Scientist: The target is a phage tail assembly protein from Burkholderia, possibly just one domain of it: MTDHDNTAPAAPEHPETLTLVLRKPIQMKGDTVAYSQLELREPTVDELDRSLKAGDTSLANNAALIAFITGIPVQAVRNLGKRDFEEAVTYLQGF

The starting antibody Fv, numbered sequentially along each chain: VH: QVQLVQSGGEVKKPGASVKVSCKASGYTRRFYLISWVRQAPGQGLEWMGWILFVSGVTNYEQKFQGRVTMTTDTSTGTAYMELRSLTSDDTAVYYCARGNFFFFFGSSEGDGNVWGQGTTVTVSS VL: DIQLTQSPDSLAVSLGERATINCKSSQSLYDDDDGESELAWYQQKPGQPPKLLIYWASKRASGVPDRFSGSGSGTDFTLTISSLQAEDVAVYYCQQFLNLKYTFGGGTKVDIK

The predicted pose of the binder on its target:
Amino acid sequence: MTDHDNTAPAAPEHPETLTLVLRKPIQMKGDTVAYSQLELREPTVDELDRSLKAGDTSLANNAALIAFITGIPVQAVRNLGKRDFEEAVTYLQGF
Amino acid sequence: QVQLVQSGGEVKKPGASVKVSCKASGYTRRFYLISWVRQAPGQGLEWMGWILFVSGVTNYEQKFQGRVTMTTDTSTGTAYMELRSLTSDDTAVYYCARGNFFFFFGSSEGDGNVWGQGTTVTVSS
Amino acid sequence: DIQLTQSPDSLAVSLGERATINCKSSQSLYDDDDGESELAWYQQKPGQPPKLLIYWASKRASGVPDRFSGSGSGTDFTLTISSLQAEDVAVYYCQQFLNLKYTFGGGTKVDIK
């Protein structure tokens, strides 16, 4: 067996979708609609490109990406608890 | 296990262009940045720009805008950096690195943890 | 434009002693939305590419020995090598990534003695 075999086994499977149940529901200020889960999937190239233009920081861009994927307004996404936000970003990093 | 393998060193005359390649081998996720960083002899690290590999969207350092073009070939897993209108000040080792995946934080591989071996470009008359 | 100033430019430390390297940013690197300072530390040995040591000011990259630690927040950051070893002779760079650009400090050369 070679030490640097480029034919090594494929990376571990990463689920194509994830339903992330939120510890606390999120909503926009003044909105009657609350969201209790995120439906996550592989971003499209367009969604990645649009997120790069959303803000000046990685957090703003990550929140925008989640909003594009889920259809949830970005202001509601920015109300995610830190643990839920980190779980969402960790899942998306696996693509 | 991911490795970035760069093209070999080059000697160029002033006014010429150079195109350095950087090929990922092993398992590679689709959504990453390739940063290009150069280092002149005896000098520090100088960031030139990054490219989002999957889309080709770029961000160039202002000093290099107009002289640099970064591209990718997704079918081969290869990134390219072309620097035009070379002068002796462009003599350096050129590195590619997996860049900070700026909309993701905290990864087991860590942004900036995978670098190519470097490509020496010498510009002399 | 974010500028990073490292001090000292060079440092000689006896084996087993503490080495301390400072990096100062012209602007705060603290992102109050994620609670992290967007600063990394790299080690570069002669003839080698840089190696990531520390990210988010204080988090050790995988495989980095415990003697390396980072501290600081906002504008003032420190890399500490608690017990210098022969293999730690290198140039150390800080680097920021808050503004979607990568800015490096000028480097600090660490030598034995």

All structures and outcomes here come from computational prediction, not measurement.

What does heavy Phe104→Glu do?

Colleague: It is predicted to destabilize the complex. This CDR-H3 phenylalanine has no consistent target contact, yet with glutamate the antibody cannot be placed reliably. The contacts don't explain that, though a charge may disturb this very hydrophobic loop.

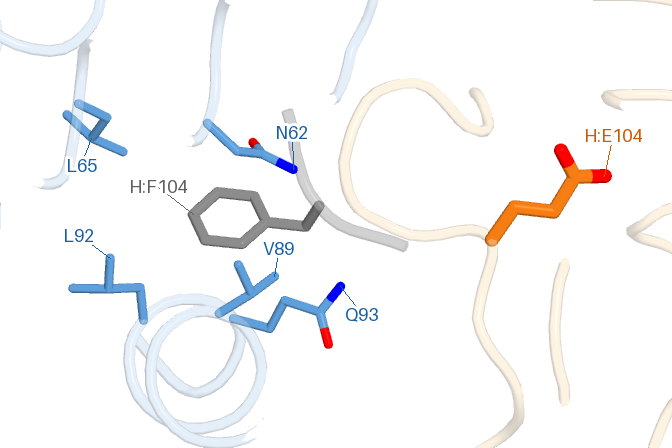
Heavy Phe104→Glu overlaid on the earlier pose near target Leu65, Val89 and Leu92, with the old side chain gray, the new orange and target residues blue. Each close-up shows one of several predicted models, with close polar atoms joined by dashes; the text goes by what most predictions agree on, which may be fewer bonds.

Scientist: And next door, heavy Phe105→Asn?

Colleague: Predicted binding is about unchanged. The phenylalanine has no stable partner, and asparagine rests against target Val89 without evident benefit. The starting design remains the template.

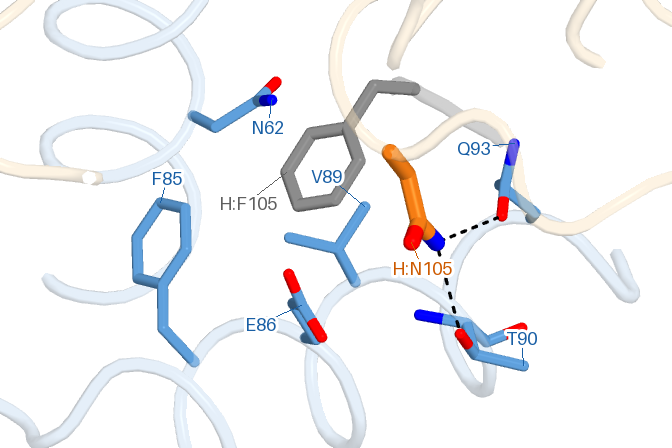
Heavy Phe105→Asn near target Phe85, Glu86 and Val89.

Scientist: What about heavy Tyr27→His + heavy Phe105→Gln?

Colleague: The pair is expected to neither help nor hurt. Neither position, in CDR-H1 and CDR-H3 respectively, holds the target before or after. Light Leu100 gains contact with target Thr57, but the template stays.

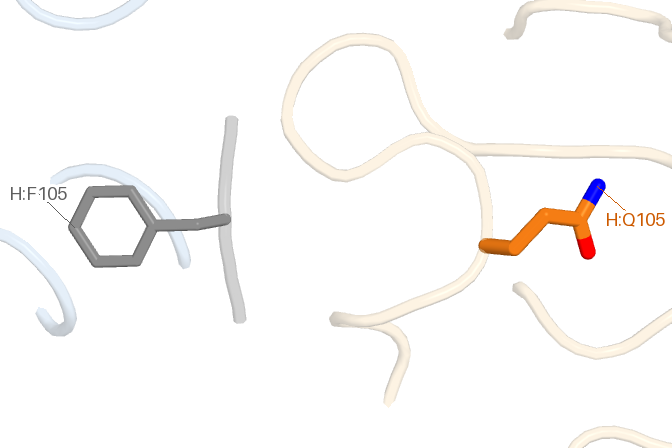
Heavy Phe105→Gln, with the old binder overlaid on the new pose and no target residue close enough to draw.

Scientist: Heavy Arg29→Ile + light Leu98→Tyr?

Colleague: That variant is a poorer predicted binder. In the template, heavy Arg29 of CDR-H1 hydrogen-bonds to the target's Gln93 backbone and lies against its terminal Gly94 and Phe95, while light Leu98 of CDR-L3 meets target Thr57. The variant has no dependable pose, and either mutation could be responsible.

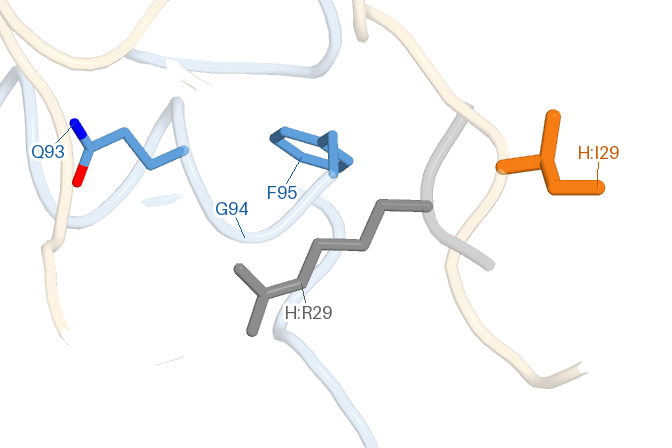
Heavy Arg29→Ile overlaid on the earlier pose beside target Gln93, Gly94 and Phe95.

Scientist: How does heavy Ser55→Thr + light Asp33→Glu fare?

Colleague: It performs much like the template in silico and isn't kept. In CDR-H2, threonine loses serine's hydrogen bond to target Asp49 and only grazes target Val45. In CDR-L1, the longer acid preserves the salt bridge to target Arg78.

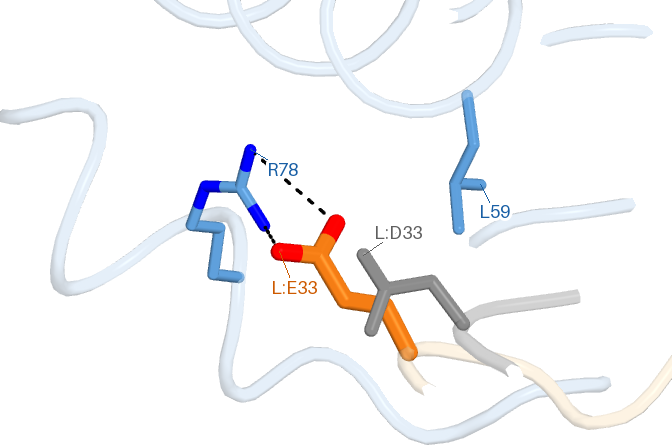
Light Asp33→Glu near target Leu59 and Arg78.

Scientist: And heavy Phe31→Leu + heavy Phe102→Leu?

Colleague: No real change in binding is predicted, so the template stands. Heavy Leu31 in CDR-H1 keeps the hydrophobic contacts with target Pro43, Leu48 and Phe95, drops target Glu42 and adds a backbone hydrogen bond to that Phe95. In CDR-H3, Leu102 touches target Asn62, giving up phenylalanine's contacts with target Leu52 and Asn61 and its backbone bond to target Ser58.

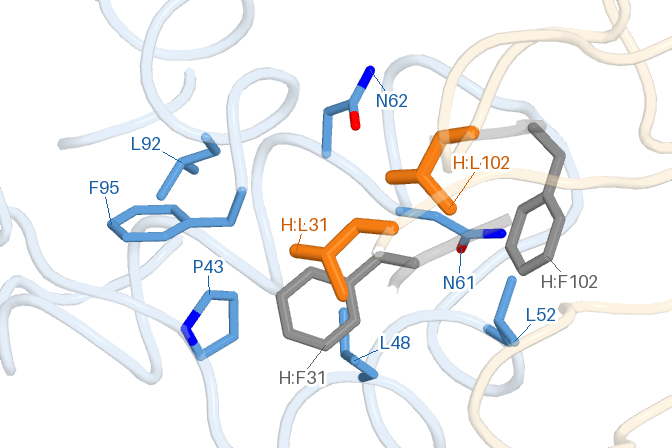
Heavy Phe31→Leu + heavy Phe102→Leu among target Pro43, Leu48, Leu52, Asn62 and Phe95.

Scientist: What about heavy Phe31→Leu + light Asp31→Glu?

Colleague: This variant outperforms in silico and becomes the template. Heavy Leu31 again nestles against target Pro43, Leu48 and Phe95. In CDR-L1, aspartate's faint contacts with target Thr57 and Leu59 disappear with glutamate. Elsewhere, heavy Phe104 reaches target Leu59 and Phe85, and light Leu100 reaches target Thr57, although light Asp33 loses its salt bridge. That repacking may explain the gain, but neither mutation can be credited alone.

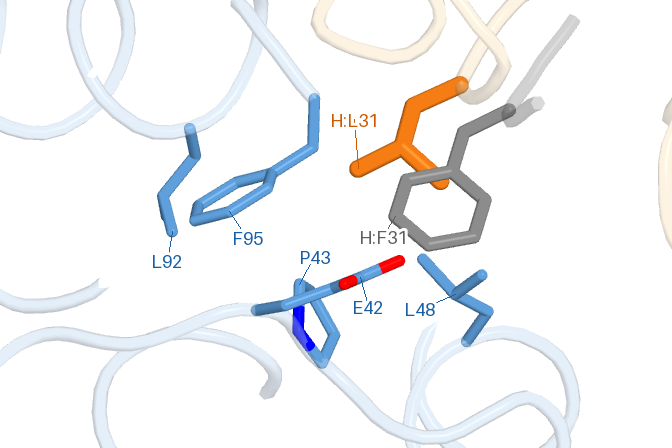
Heavy Phe31→Leu beside target Pro43, Leu48 and Phe95.

Scientist: Heavy Leu52→Gln + light Phe97→His?

Colleague: Together they are expected to hurt. Glutamine in CDR-H2 still meets target Leu52, but a polar amide probably suits that greasy partner less. Histidine in CDR-L3 loses a marginal touch on target Ser58. Despite new contacts elsewhere, heavy Ser55 loses its hydrogen bond and heavy Phe104 its hydrophobic partners.

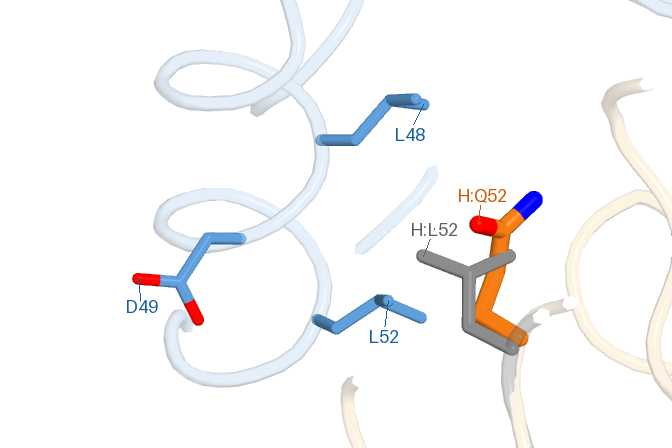
Heavy Leu52→Gln near target Leu48, Asp49 and Leu52.

Scientist: What does light Asp34→Tyr do?

Colleague: It is predicted to stabilize the complex and is carried forward. This CDR-L1 aspartate has no lasting contact, whereas tyrosine lies against target Leu59, Lys82 and Phe85 and hydrogen-bonds to the target's Leu80 backbone. Heavy Phe105 now meets target Phe85 too. Tyrosine plausibly fits because its ring covers a hydrophobic patch while it also offers a polar partner to the backbone.

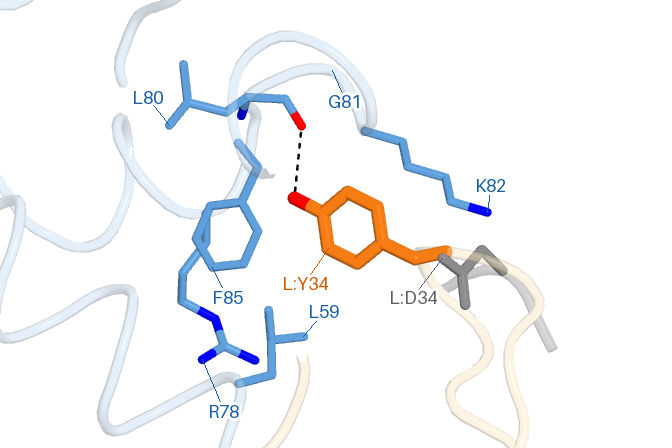
Light Asp34→Tyr near target Leu59, Leu80, Lys82 and Phe85, with the old binder overlaid on the new pose.

Scientist: And heavy Arg29→Gly + heavy Phe102→Leu?

Colleague: The result is expected to be a weaker binder. Glycine leaves target Gly94 and hardly reaches target Phe95. In this template, heavy Phe102 spans target Asn62, Leu65, Val89, Leu92 and Gln93, while leucine keeps only a backbone bond to Asn62 and contact with Leu65. Heavy Asn100 also loses its hydrogen bond to target Gln93. A new salt bridge from light Lys59 to target Glu86 apparently cannot compensate.

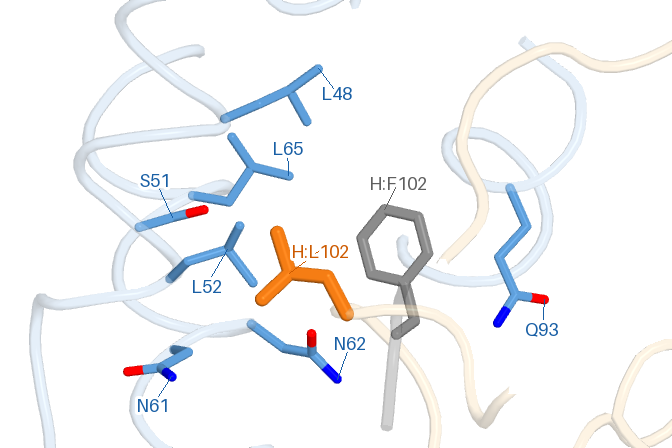
Heavy Phe102→Leu near target Asn62, Leu65 and Gln93.

Scientist: Heavy Thr28→Glu + heavy Arg29→Phe?

Colleague: That is a far poorer predicted binder. Heavy Thr28 in CDR-H1 has no regular partner, but heavy Arg29 covers target Gly94 and Phe95, and no trustworthy pose emerges for the variant. Swapping a positive charge for a neighboring negative one may be unfavorable beside the target's C-terminal carboxylate.

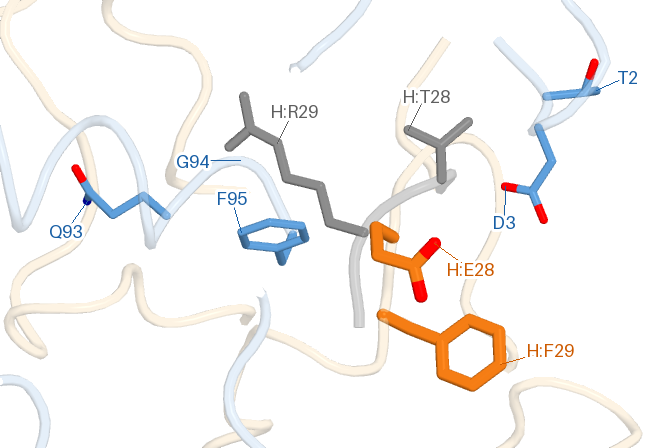
Heavy Thr28→Glu + heavy Arg29→Phe overlaid on the earlier pose near target Asp3, Gly94 and Phe95.

Scientist: What about heavy Tyr27→Lys + heavy Arg30→Phe?

Colleague: It underperforms in silico. Heavy position 27 stays off the target. Heavy Arg30, also in CDR-H1, has a salt bridge to target Glu42 and a backbone hydrogen bond with target Phe95, whereas phenylalanine merely brushes that Phe95. Losing those polar links is the likelier cause.

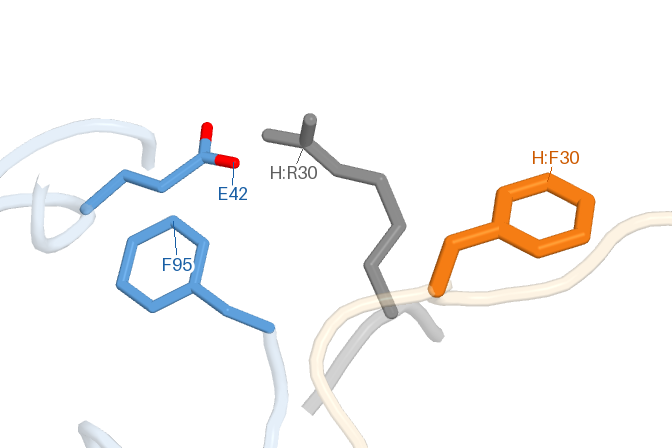
Heavy Arg30→Phe near target Glu42 and Phe95.

Scientist: And heavy Arg29→Tyr alone?

Colleague: It is expected to hurt. Tyrosine keeps the contacts with target Gly94 and Phe95 and adds target Pro12, so lost packing doesn't explain it. Arginine's charge or flexibility may matter more than bulk.

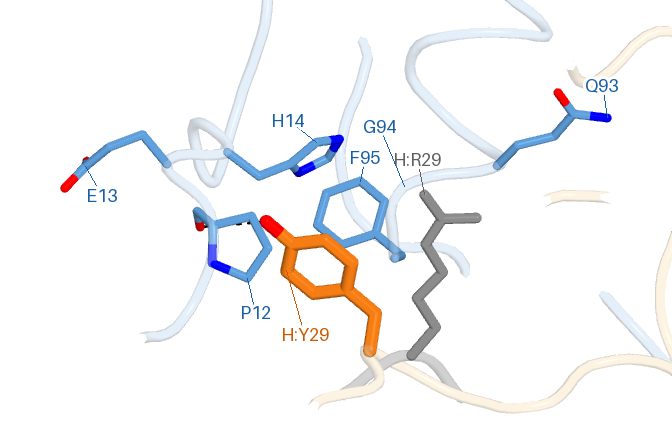
Heavy Arg29→Tyr near target Pro12, Gly94 and Phe95.

Scientist: Heavy Arg29→Ser + light Tyr34→Ala?

Colleague: These are predicted to destabilize the complex. Serine only skims target Gln93 and Phe95. Alanine scarcely reaches target Leu59 and Lys82, and loses both target Phe85 and the bond to the target's Leu80 backbone. Both side chains seem too short for their sites.

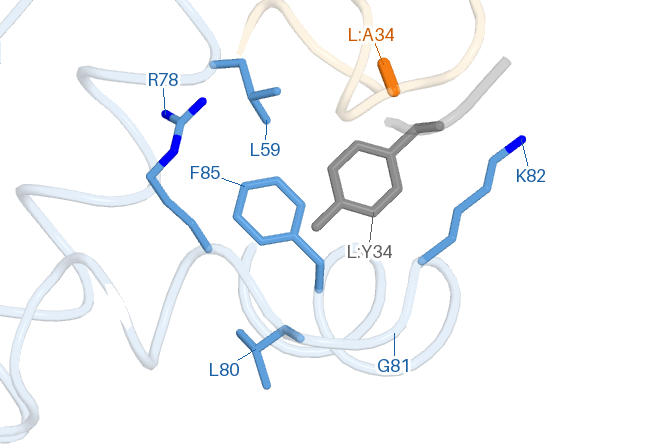
Light Tyr34→Ala near target Leu59, Leu80, Lys82 and Phe85.

Scientist: How about heavy Ser55→Arg + light Tyr34→Thr?

Colleague: A much weaker binder is expected, and its pose is uncertain. Arginine might seem a natural partner for target Asp49, but it may be too large for the place where serine bonds. Threonine probably cannot cover the patch that tyrosine does. Their effects can't be separated.

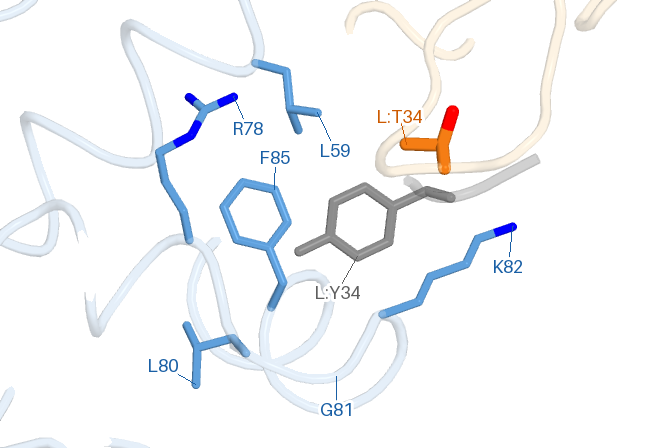
Light Tyr34→Thr near target Leu59, Leu80, Lys82 and Phe85.

Scientist: Heavy Phe105→Tyr + light Leu100→Ile?

Colleague: This is a better predicted binder, and the new template. Heavy Tyr105 keeps phenylalanine's contacts with target Phe85, Glu86 and Val89, extends to target Ser58 and Leu59, and bonds through its backbone to target Gln93. Light Ile100 in CDR-L3 keeps target Ser58 and adds Thr57. New backbone hydrogen bonds also join heavy Phe102 to target Asn62, heavy Ser107 to target Gln93, and light Leu98 to target Ser58. The conservative pair may seat both loops more snugly.

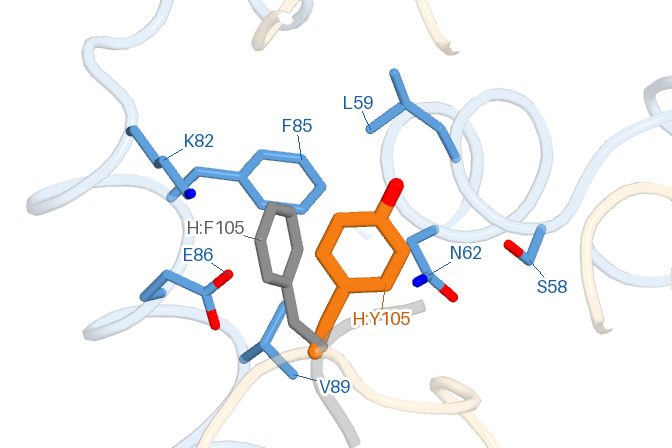
Heavy Phe105→Tyr among target Ser58, Leu59, Phe85, Glu86 and Val89.

Scientist: What does heavy Asn100→Gln do?

Colleague: It underperforms in silico. Asparagine in CDR-H3 hydrogen-bonds to target Gln93, while the longer glutamine makes only glancing contact. Heavy Ser107 loses its bond to the same residue, and heavy Phe103 and Tyr105 slip off target Ser58 and Leu59, respectively. The extra methylene probably misplaces the amide and shifts the loop.

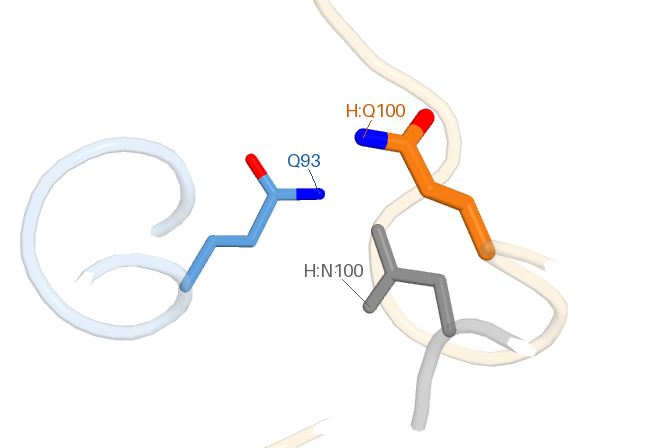
Heavy Asn100→Gln beside target Gln93.

Scientist: And heavy Tyr105→Asp + heavy Ser107→Tyr?

Colleague: The pair is expected to hurt. Aspartate gives up the ring's broad packing for a slight touch on target Gln93, and may be repelled by target Glu86. Tyrosine at heavy 107 loses serine's backbone bond and finds no replacement. Light Tyr34 and Glu38 lose hydrogen bonds as well.

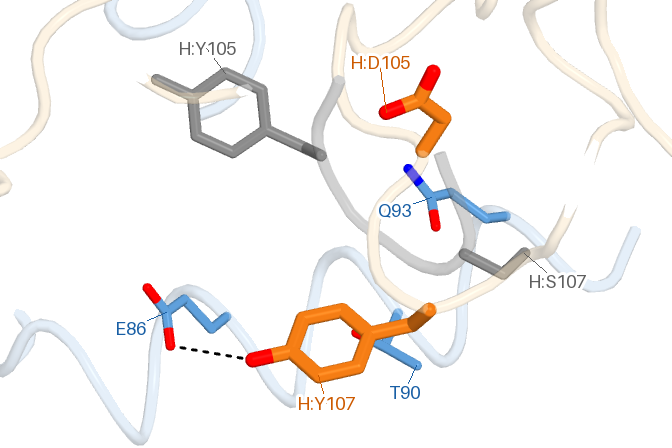
Heavy Tyr105→Asp + heavy Ser107→Tyr near target Glu86, Thr90 and Gln93, with the old binder overlaid on the new pose.

Scientist: Which design comes out best overall?

Colleague: The template carrying heavy Phe31→Leu + heavy Phe105→Tyr + light Asp31→Glu + light Asp34→Tyr + light Leu100→Ile. It is a far better predicted binder than the start, though confidence in its interface is only moderate.

Its sequence is: VH: QVQLVQSGGEVKKPGASVKVSCKASGYTRRLYLISWVRQAPGQGLEWMGWILFVSGVTNYEQKFQGRVTMTTDTSTGTAYMELRSLTSDDTAVYYCARGNFFFFYGSSEGDGNVWGQGTTVTVSS VL: DIQLTQSPDSLAVSLGERATINCKSSQSLYEDDYGESELAWYQQKPGQPPKLLIYWASKRASGVPDRFSGSGSGTDFTLTISSLQAEDVAVYYCQQFLNIKYTFGGGTKVDIK

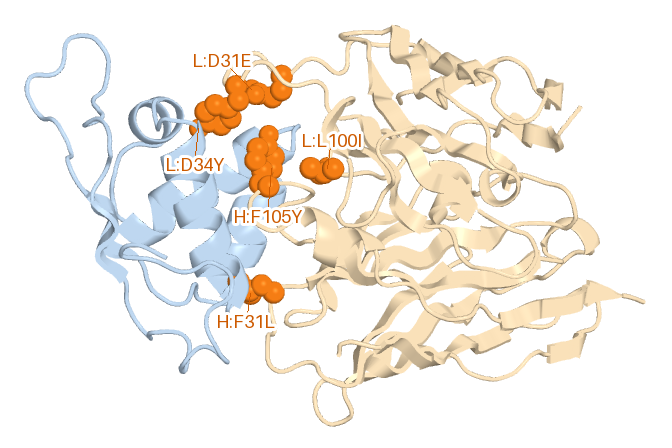
The final complex, with the target pale blue, the binder pale orange and side chains that differ from the start as orange spheres.

Scientist: So what does this target want from a binder?

Colleague: The predictions favor aromatic rings on its hydrophobic helical surfaces. Light Tyr34, the clearest single gain, and heavy Tyr105 share target Leu59 and Phe85. Heavy Phe101 and Phe102 cover target Leu65 and nearby leucines. Leucine suffices at heavy 31 against target Pro43, Leu48 and Phe95, while heavy Trp50 and Leu52 meet target Leu52.

Around that core, they favor well-sized polar residues: arginines at heavy 29 and 30 by the target's C-terminus, heavy Asn100 for target Gln93, a small residue at heavy 55 by target Asp49, and acids at light 33 and 36 for target Arg78 and Lys82.

They argue against replacing heavy Arg29, lengthening heavy Asn100 or putting glutamate at heavy 104. On evidence from paired mutations, they also disfavor shrinking light Tyr34, aspartate at heavy 105 and a polar residue at heavy 52.